Target, a DUF5004 domain-containing protein from Hymenobacter: MKQCFIAAICMAMLGATSCQKADVEPEDTAILHEKLHGKYKLLSASSSEAVDSNNDGLFSTDLLAEEAYLANADVEIRILNAQQQYTGGIMGHLFVQWWQRPYVNPYSTSADNTKAGYVMQAAPEKFTFDATTQTFHFTPREIPDPDWPAPVSVTVTANEELVVVSKLPVYSSTIGVHFVTVTAHYKRYTIVT

Starting minibinder, 63 residues: MKIVKVIKDGKVEITVNEYNLSVNIDEIKEKLKKLSPDLTAFEIFDILKDIDFDYKIEIIELN

Folding the sequences together gives this model.
């Protein structure tokens, strides 16, 4: 990394009319860490279709209104150090968790699924971040999990919120648990992970 | 009742409940002794952060 590291520093000193990423440098990692690293609270979650998750007969695209337990569905971003980024070819891990009612309680003899409780799913997704477009690019899993696909898109807004678009399971009174497209907004509340 | 599962390649490799811990993988057994059903998703992620295979976490909270 030695020659490429020095060359990247020199280009930054000469101005910014055209900058190409050569290698990850410690100061670039620190900027990325300060920008992204931390834990994020769910602010809102909008479904592509109206659902009735609380069985009140009223359908809504506002998933937090339908299932208040989703307020526990936070995000964590961990930025790797410069050596780990160079070695692994990724910048960090994005950890999105999602809570929903199971369709059937696998441990109950009752058909009443309103007593099933909750199931959470989460997986660390490997990413690189494009600072020009403020977007994440995910490394595909070697063996995909059809019940937990990677986010369709993740972007950072001007006020440093995350916008996450995902295919996620949601309960609705008419059809049970099914996948919808969810657009979720998150805000960082701590830099400690 | 709360159950924590760690899934690799569609297979449940670790199951934790209030009575026991079941581990089907050989590596990192010592680190996995910290797993318990009372942990949050973030605490589980912190324990598993150095694992270099793809995994998914499930937490099942039953009435």
């Amino acid at each position: 990394m030695k020659q490429c590291f020095i060359a990247a520093i020199c280009m930054a000193m000469l101005g910014a009319t055209s900058c190409q990423k050569a290698d990850v440098e410690p100061e670039d990692t620190a900027i990325l860490h300060e920008k992204l690293h931390g834990k994020y609270k769910l602010l809102s979650a909008s479904s592509s279709e109206a659902v009735d998750s609380n069985n009140d007969g009223l359908f809504s695209t506002d998933l937090l209104a339908e299932e208040a337990y989703l307020a526990n569905a936070d995000v964590e971003i961990r930025i790797l150090n410069a050596q780990q980024q160079y070695t692994g070819g990724i910048m960090g891990h994005l950890f999105v968790q999602w809570w929903q009612r199971p369709y059937v309680n696998p441990y109950s003899t009752s058909a009443d699924n309103t007593k099933a409780g909750y199931v959470m799913q989460a997986a660390p997704e490997k990413f690189t971040f494009d600072a020009t477009t403020q977007t994440f690019h995910f490394t595909p899993r070697e063996i995909p999990d059809p019940d937990w696909p990677a986010p369709v898109s993740v972007t950072v807004t001007a006020n440093e919120e995350l916008v996450v678009v995902s295919k996620l399971p949601v309960y609705s009174s008419t059809i049970g648990v099914h996948f919808v497209t969810v657009t979720a907004h998150y805000k960082r509340y701590t830099i400690v992970t | 009742m709360k159950i924590v599962k760690v899934i690799k390649d569609g297979k449940v490799e670790i199951t934790v409940n209030e009575y026991n811990l079941s581990v089907n993988i050989d590596e990192i057994k010592e680190k996995l002794k910290k797993l318990s059903p009372d942990l949050t998703a973030f605490e589980i992620f912190d324990i598993l952060k150095d694992i270099d295979f793809d995994y998914k976490i499930e937490i099942i909270e039953l009435n």

The binder's strand 4 pairs with a target strand through backbone hydrogen bonds to Y118, M120 and A122. Alongside, the binder's helix 2 covers the target's sheet around E76, R78 and F95. All structures and binding effects here, however believable, are computed rather than measured.

## Mutant 1

Q: Binder F45 rests on target E76, R78, F95 and P124, while binder K49 and E58 touch target R78 and Q121, respectively. What do F45L, K49S and E58A do?

A: Predicted affinity falls sharply, and no reliable binding arrangement emerges. All three side chains shrink, probably sacrificing packing.

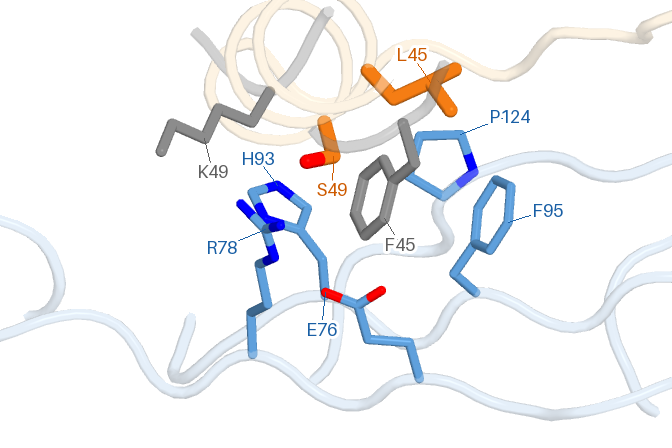
F45L and K49S (old side chains gray, new orange) near target E76, R78 and F95 (blue). Dashes in these pictures mark polar contacts in a single prediction; the discussion ignores those that don't recur across predictions.

## Mutant 2

Q: Binder F42 contacts target K39, D74, V75, E76 and F95; binder I57 touches F95 and pairs with target A122. How do F42H and I57F fare?

A: There is a large fall in predicted affinity, with the binder's placement uncertain. Histidine may be too polar, or the new phenylalanine too bulky.

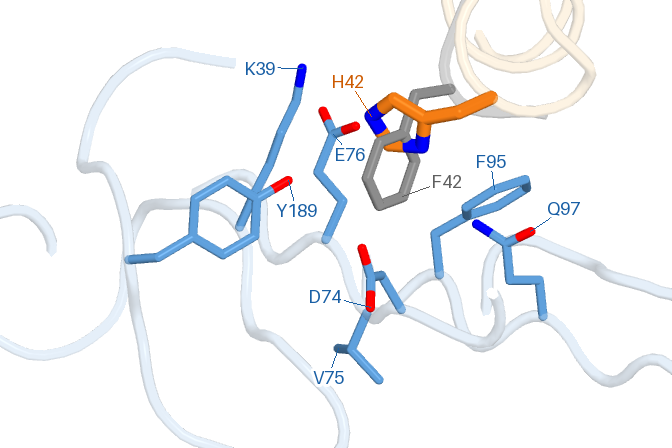
F42H near target K39, E76 and F95.

## Mutant 3

Q: Binder Y55 meets target P124 and R141, and binder I59 meets W99 and M120. Binder E61 touches W99 and hydrogen-bonds to target Y69 and Y118. What follows from Y55E, I59L and E61F?

A: Predicted affinity falls steeply, leaving no dependable contacts to inspect. Phenylalanine cannot keep the bond to Y69, one possible cost among several.

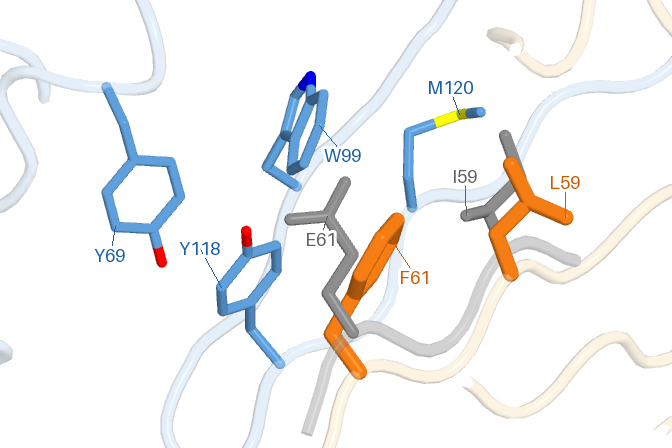
E61F and I59L beside target Y69, W99 and M120.

## Mutant 4

Q: Binder D54 and K56 form salt bridges with target K126 and D145, respectively. What happens with D54K and K56R?

A: The fall in predicted affinity is large, and the complex is poorly defined. Reversing the charge at 54 may repel K126, though K56R could also contribute.

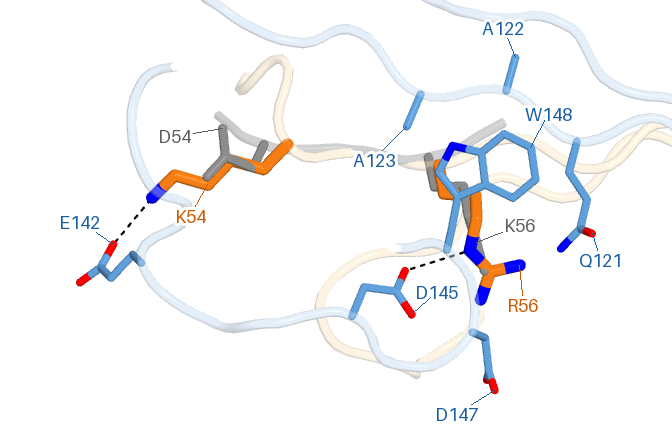
K56R and D54K near target E142, D145 and W148.

## Mutant 5

Q: Binder F42 lies against target K39 and F95, and binder I59 and E61 against W99. What about F42R, I59L and E61A?

A: Predicted affinity falls a long way, without a trustworthy structure. Arginine may sit badly beside K39, and alanine cannot hydrogen-bond to target Y69.

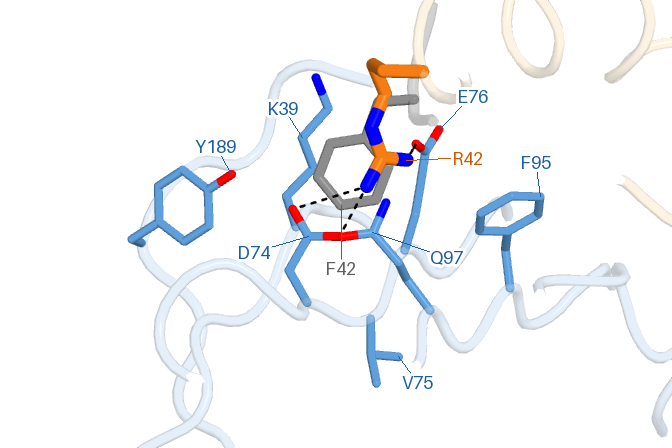
F42R among target K39, D74, E76 and F95.

## Mutant 6

Q: Binder I47 has no lasting target contact, while binder K49 touches the similarly charged target R78. What do I47V and K49L bring?

A: Predicted affinity falls heavily. L49 touches target R78, H93 and F95, but binder A41 loses target M120, and binder F42 loses D74 and V75. Trimming residue 47 may shift helix 2, although the contacts do not settle the cause.

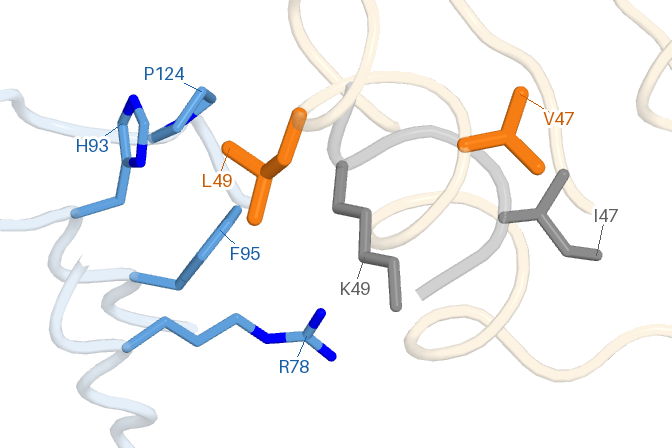
K49L and I47V with target R78, H93 and F95.

## Mutant 7

Q: Binder F42 and F45 both lean on target E76 and F95. What if F42Y and F45Y give each ring a hydroxyl?

A: A steep fall in predicted affinity follows, and the binder cannot be placed reliably. Burying a hydroxyl may be costly at either position.

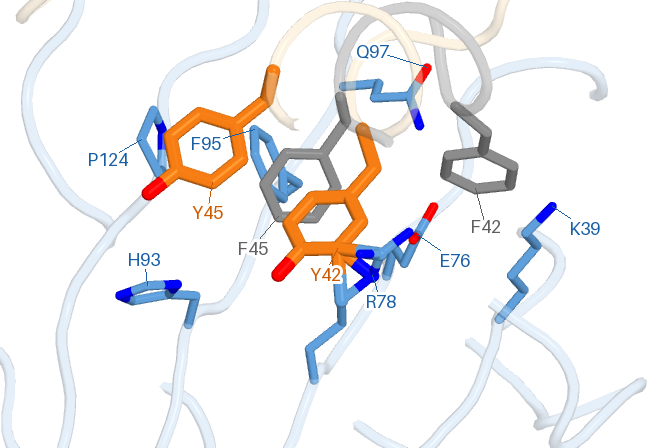
F42Y and F45Y near target E76, R78 and F95.

## Mutant 8

Q: Binder N20 makes no regular target contact, while binder K49 and E58 meet target R78 and Q121. How do N20G, K49L and E58I fare?

A: Predicted affinity rises, and all three replacements enter the current lead. L49 touches R78 without charge repulsion. Binder I58 and I7 now contact target Y107, while binder K5 bonds to its backbone and forms a salt bridge with target D112. This new patch plausibly helps, especially since K49L also appears in mutant 6, but no replacement is tested alone.

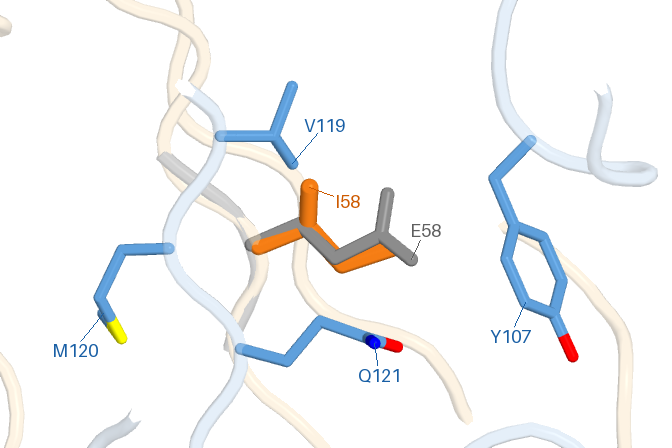
E58I beside target Y107, V119 and Q121.

## Mutant 9

Q: Binder Y55 rests on target P124, and binder E61 hydrogen-bonds to target Y69. What do Y55F and E61F do?

A: Predicted affinity falls far below the current lead's, with no clear binding mode. As in mutant 3, losing the Y69 bond is a suspect, but both mutants also alter position 55.

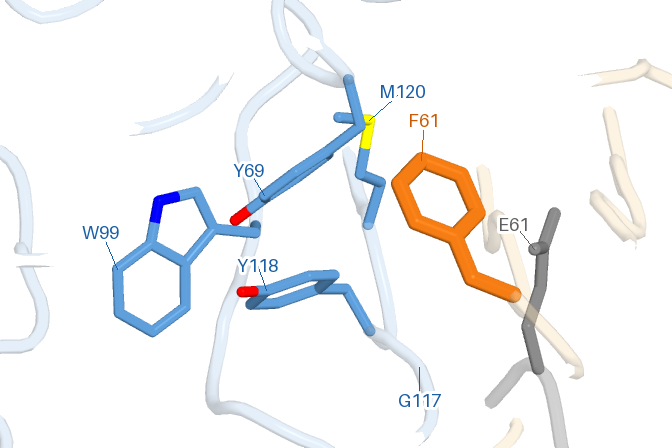
E61F near target Y69, W99 and Y118.

## Mutant 10

Q: Binder I58 touches target Y107, and binder L62 touches target K115. What comes of I58T and L62H?

A: Predicted affinity falls greatly, and the geometry becomes uncertain. More polar side chains may weaken both packing contacts.

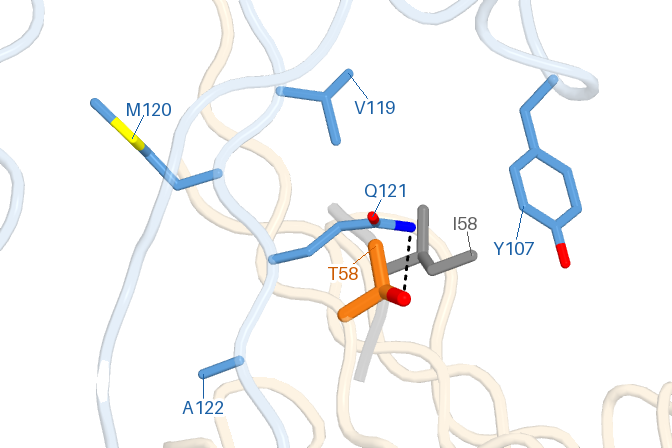
I58T with target Y107, V119 and Q121.

## Mutant 11

Q: Binder F42 spans target K39, D74 to E76, and F95; binder N63 bonds to the backbone of target K115. How do F42Y and N63K compare?

A: They bring a sharp fall in predicted affinity. Y42 hydrogen-bonds to target Q97 but leaves D74, V75 and F95, while K63 moves its backbone bond to target A116. The salt bridge from binder D54 to target K126 also disappears. The new bonds apparently cannot repay these losses.

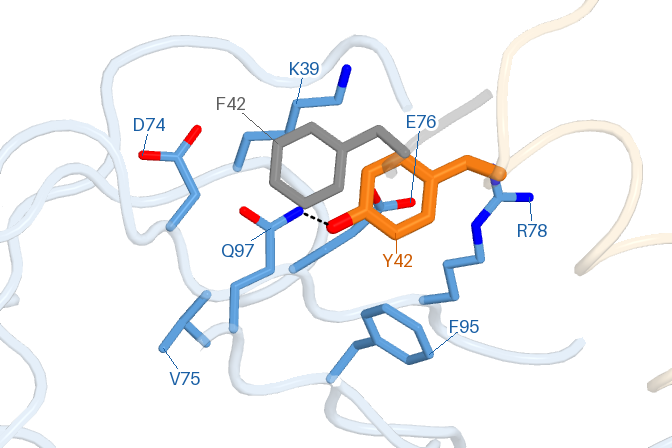
F42Y among target K39, E76, F95 and Q97.

## Mutant 12

Q: Binder K5 bonds to target Y107 and D112, while binder I57 and I60 touch target F95 and V119. What is the effect of K5V, I57V and I60L?

A: Predicted affinity falls substantially, and no convincing complex forms. Valine cannot make lysine's polar contacts, and the subtler replacements may disturb strand packing.

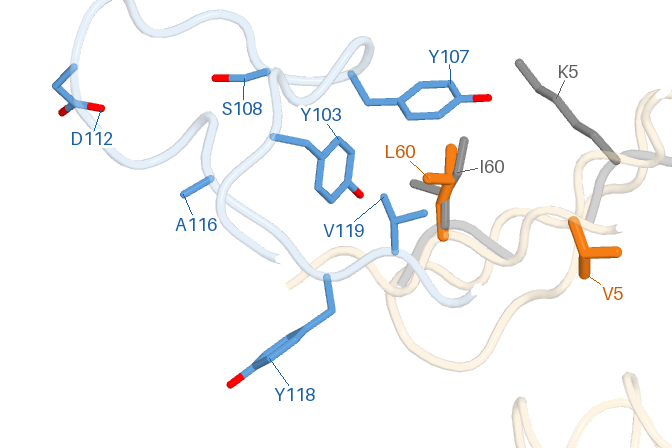
I60L and K5V near target Y107, D112 and V119.

## Mutant 13

Q: Binder F45 covers target E76, R78, H93, F95 and P124, and binder N63 bonds to target K115. What happens with F45W and N63M?

A: Predicted affinity rises, making this the current lead. W45 keeps the same neighbors, while M63 retains the backbone pairing with K115 and lies against target A116 and G117. The larger ring may fill its site better, methionine may add useful packing, or both.

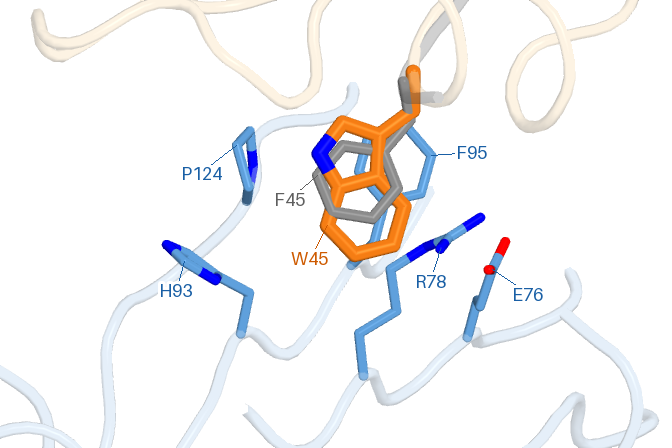
F45W with target E76, R78, H93, F95 and P124.

## Mutant 14

Q: Binder D46 forms a salt bridge with target R78 near E76, while binder I57 and I60 contact target F95 and A116. What about D46L, I57M and I60V?

A: A large fall in predicted affinity leaves the interface unresolved. Losing the salt bridge may outweigh any relief from E76's like charge, or the strand replacements may fit poorly.

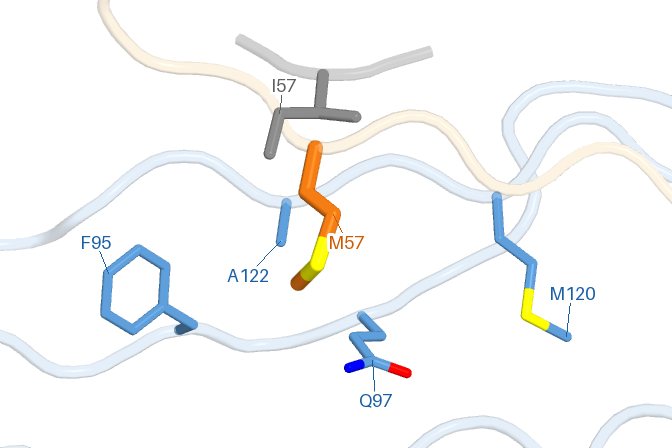
I57M beside target F95, M120 and A122.

## Mutant 15

Q: Binder K5 bonds to target Y107, and binder D54 and K56 pair with the opposite charges of target K126 and D145. What do K5S, D54R and K56H do?

A: Predicted affinity falls steeply, with no credible placement. Both salt bridges are probably lost, since position 54 turns positive and histidine is mostly neutral.

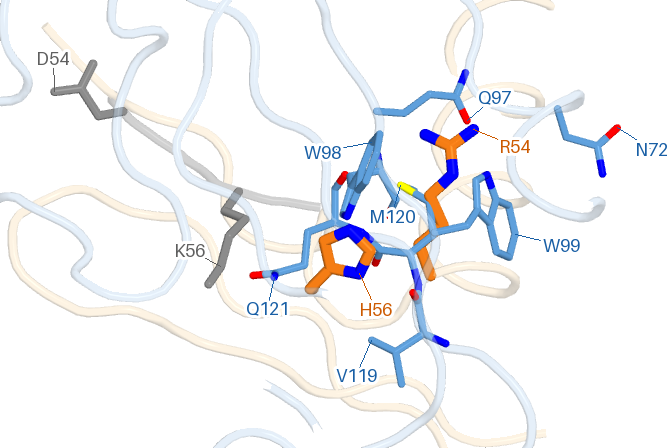
K56H and D54R, with target W99, M120 and Q121.

## Mutant 16

Q: Binder G10 only grazes target Y107, while binder A41 nestles against target F95, Q97 and M120. How do G10K and A41E fare?

A: The fall in predicted affinity is severe, and the contacts cannot be read reliably. Glutamate may force a charge into a tight, largely nonpolar space; losing glycine could also strain the binder.

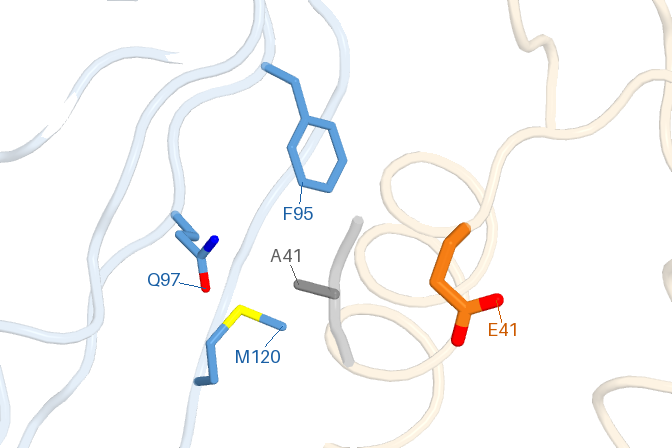
A41E near target F95, Q97 and M120.

## What the predictions favor

The best design is mutant 13, carrying N20G, F45W, K49L, E58I and N63M, with predicted affinity far above that of the start.

Its sequence: MKIVKVIKDGKVEITVNEYGLSVNIDEIKEKLKKLSPDLTAFEIWDILLDIDFDYKIIIIELM

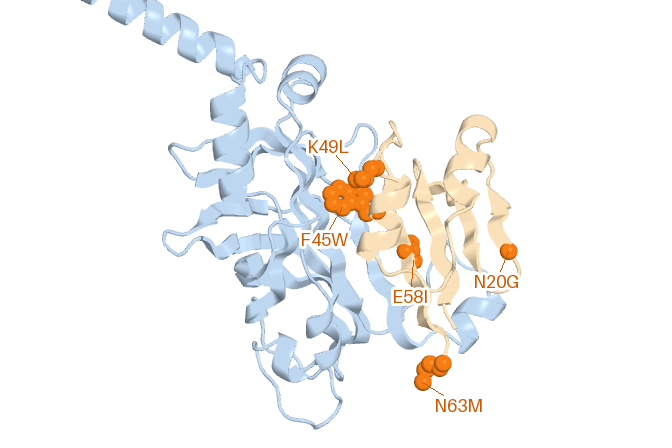
The final complex, with the target pale blue, the binder pale orange and side chains changed from the start as orange spheres.

Because replacements come in groups, preferences at single positions remain inferences. On the binder's helix 2, the predictions favor small A41, aromatic F42 and W45 over target F95, and acidic D46 beside target R78, which also meets the binder's uncharged L49.

Along the binder's strand 4, they favor intact backbone pairing, aromatic Y55 and isoleucines from 57 to 60, with I58 against target Y107 and nonpolar M63 just beyond the strand. Binder K5, D54, K56 and E61 supply polar links to target Y107, K126, D145 and Y69, respectively.

The predictions argue against a large charged residue at binder position 41, polar replacements at 42, a positive charge at 54, and nonpolar replacements at 61.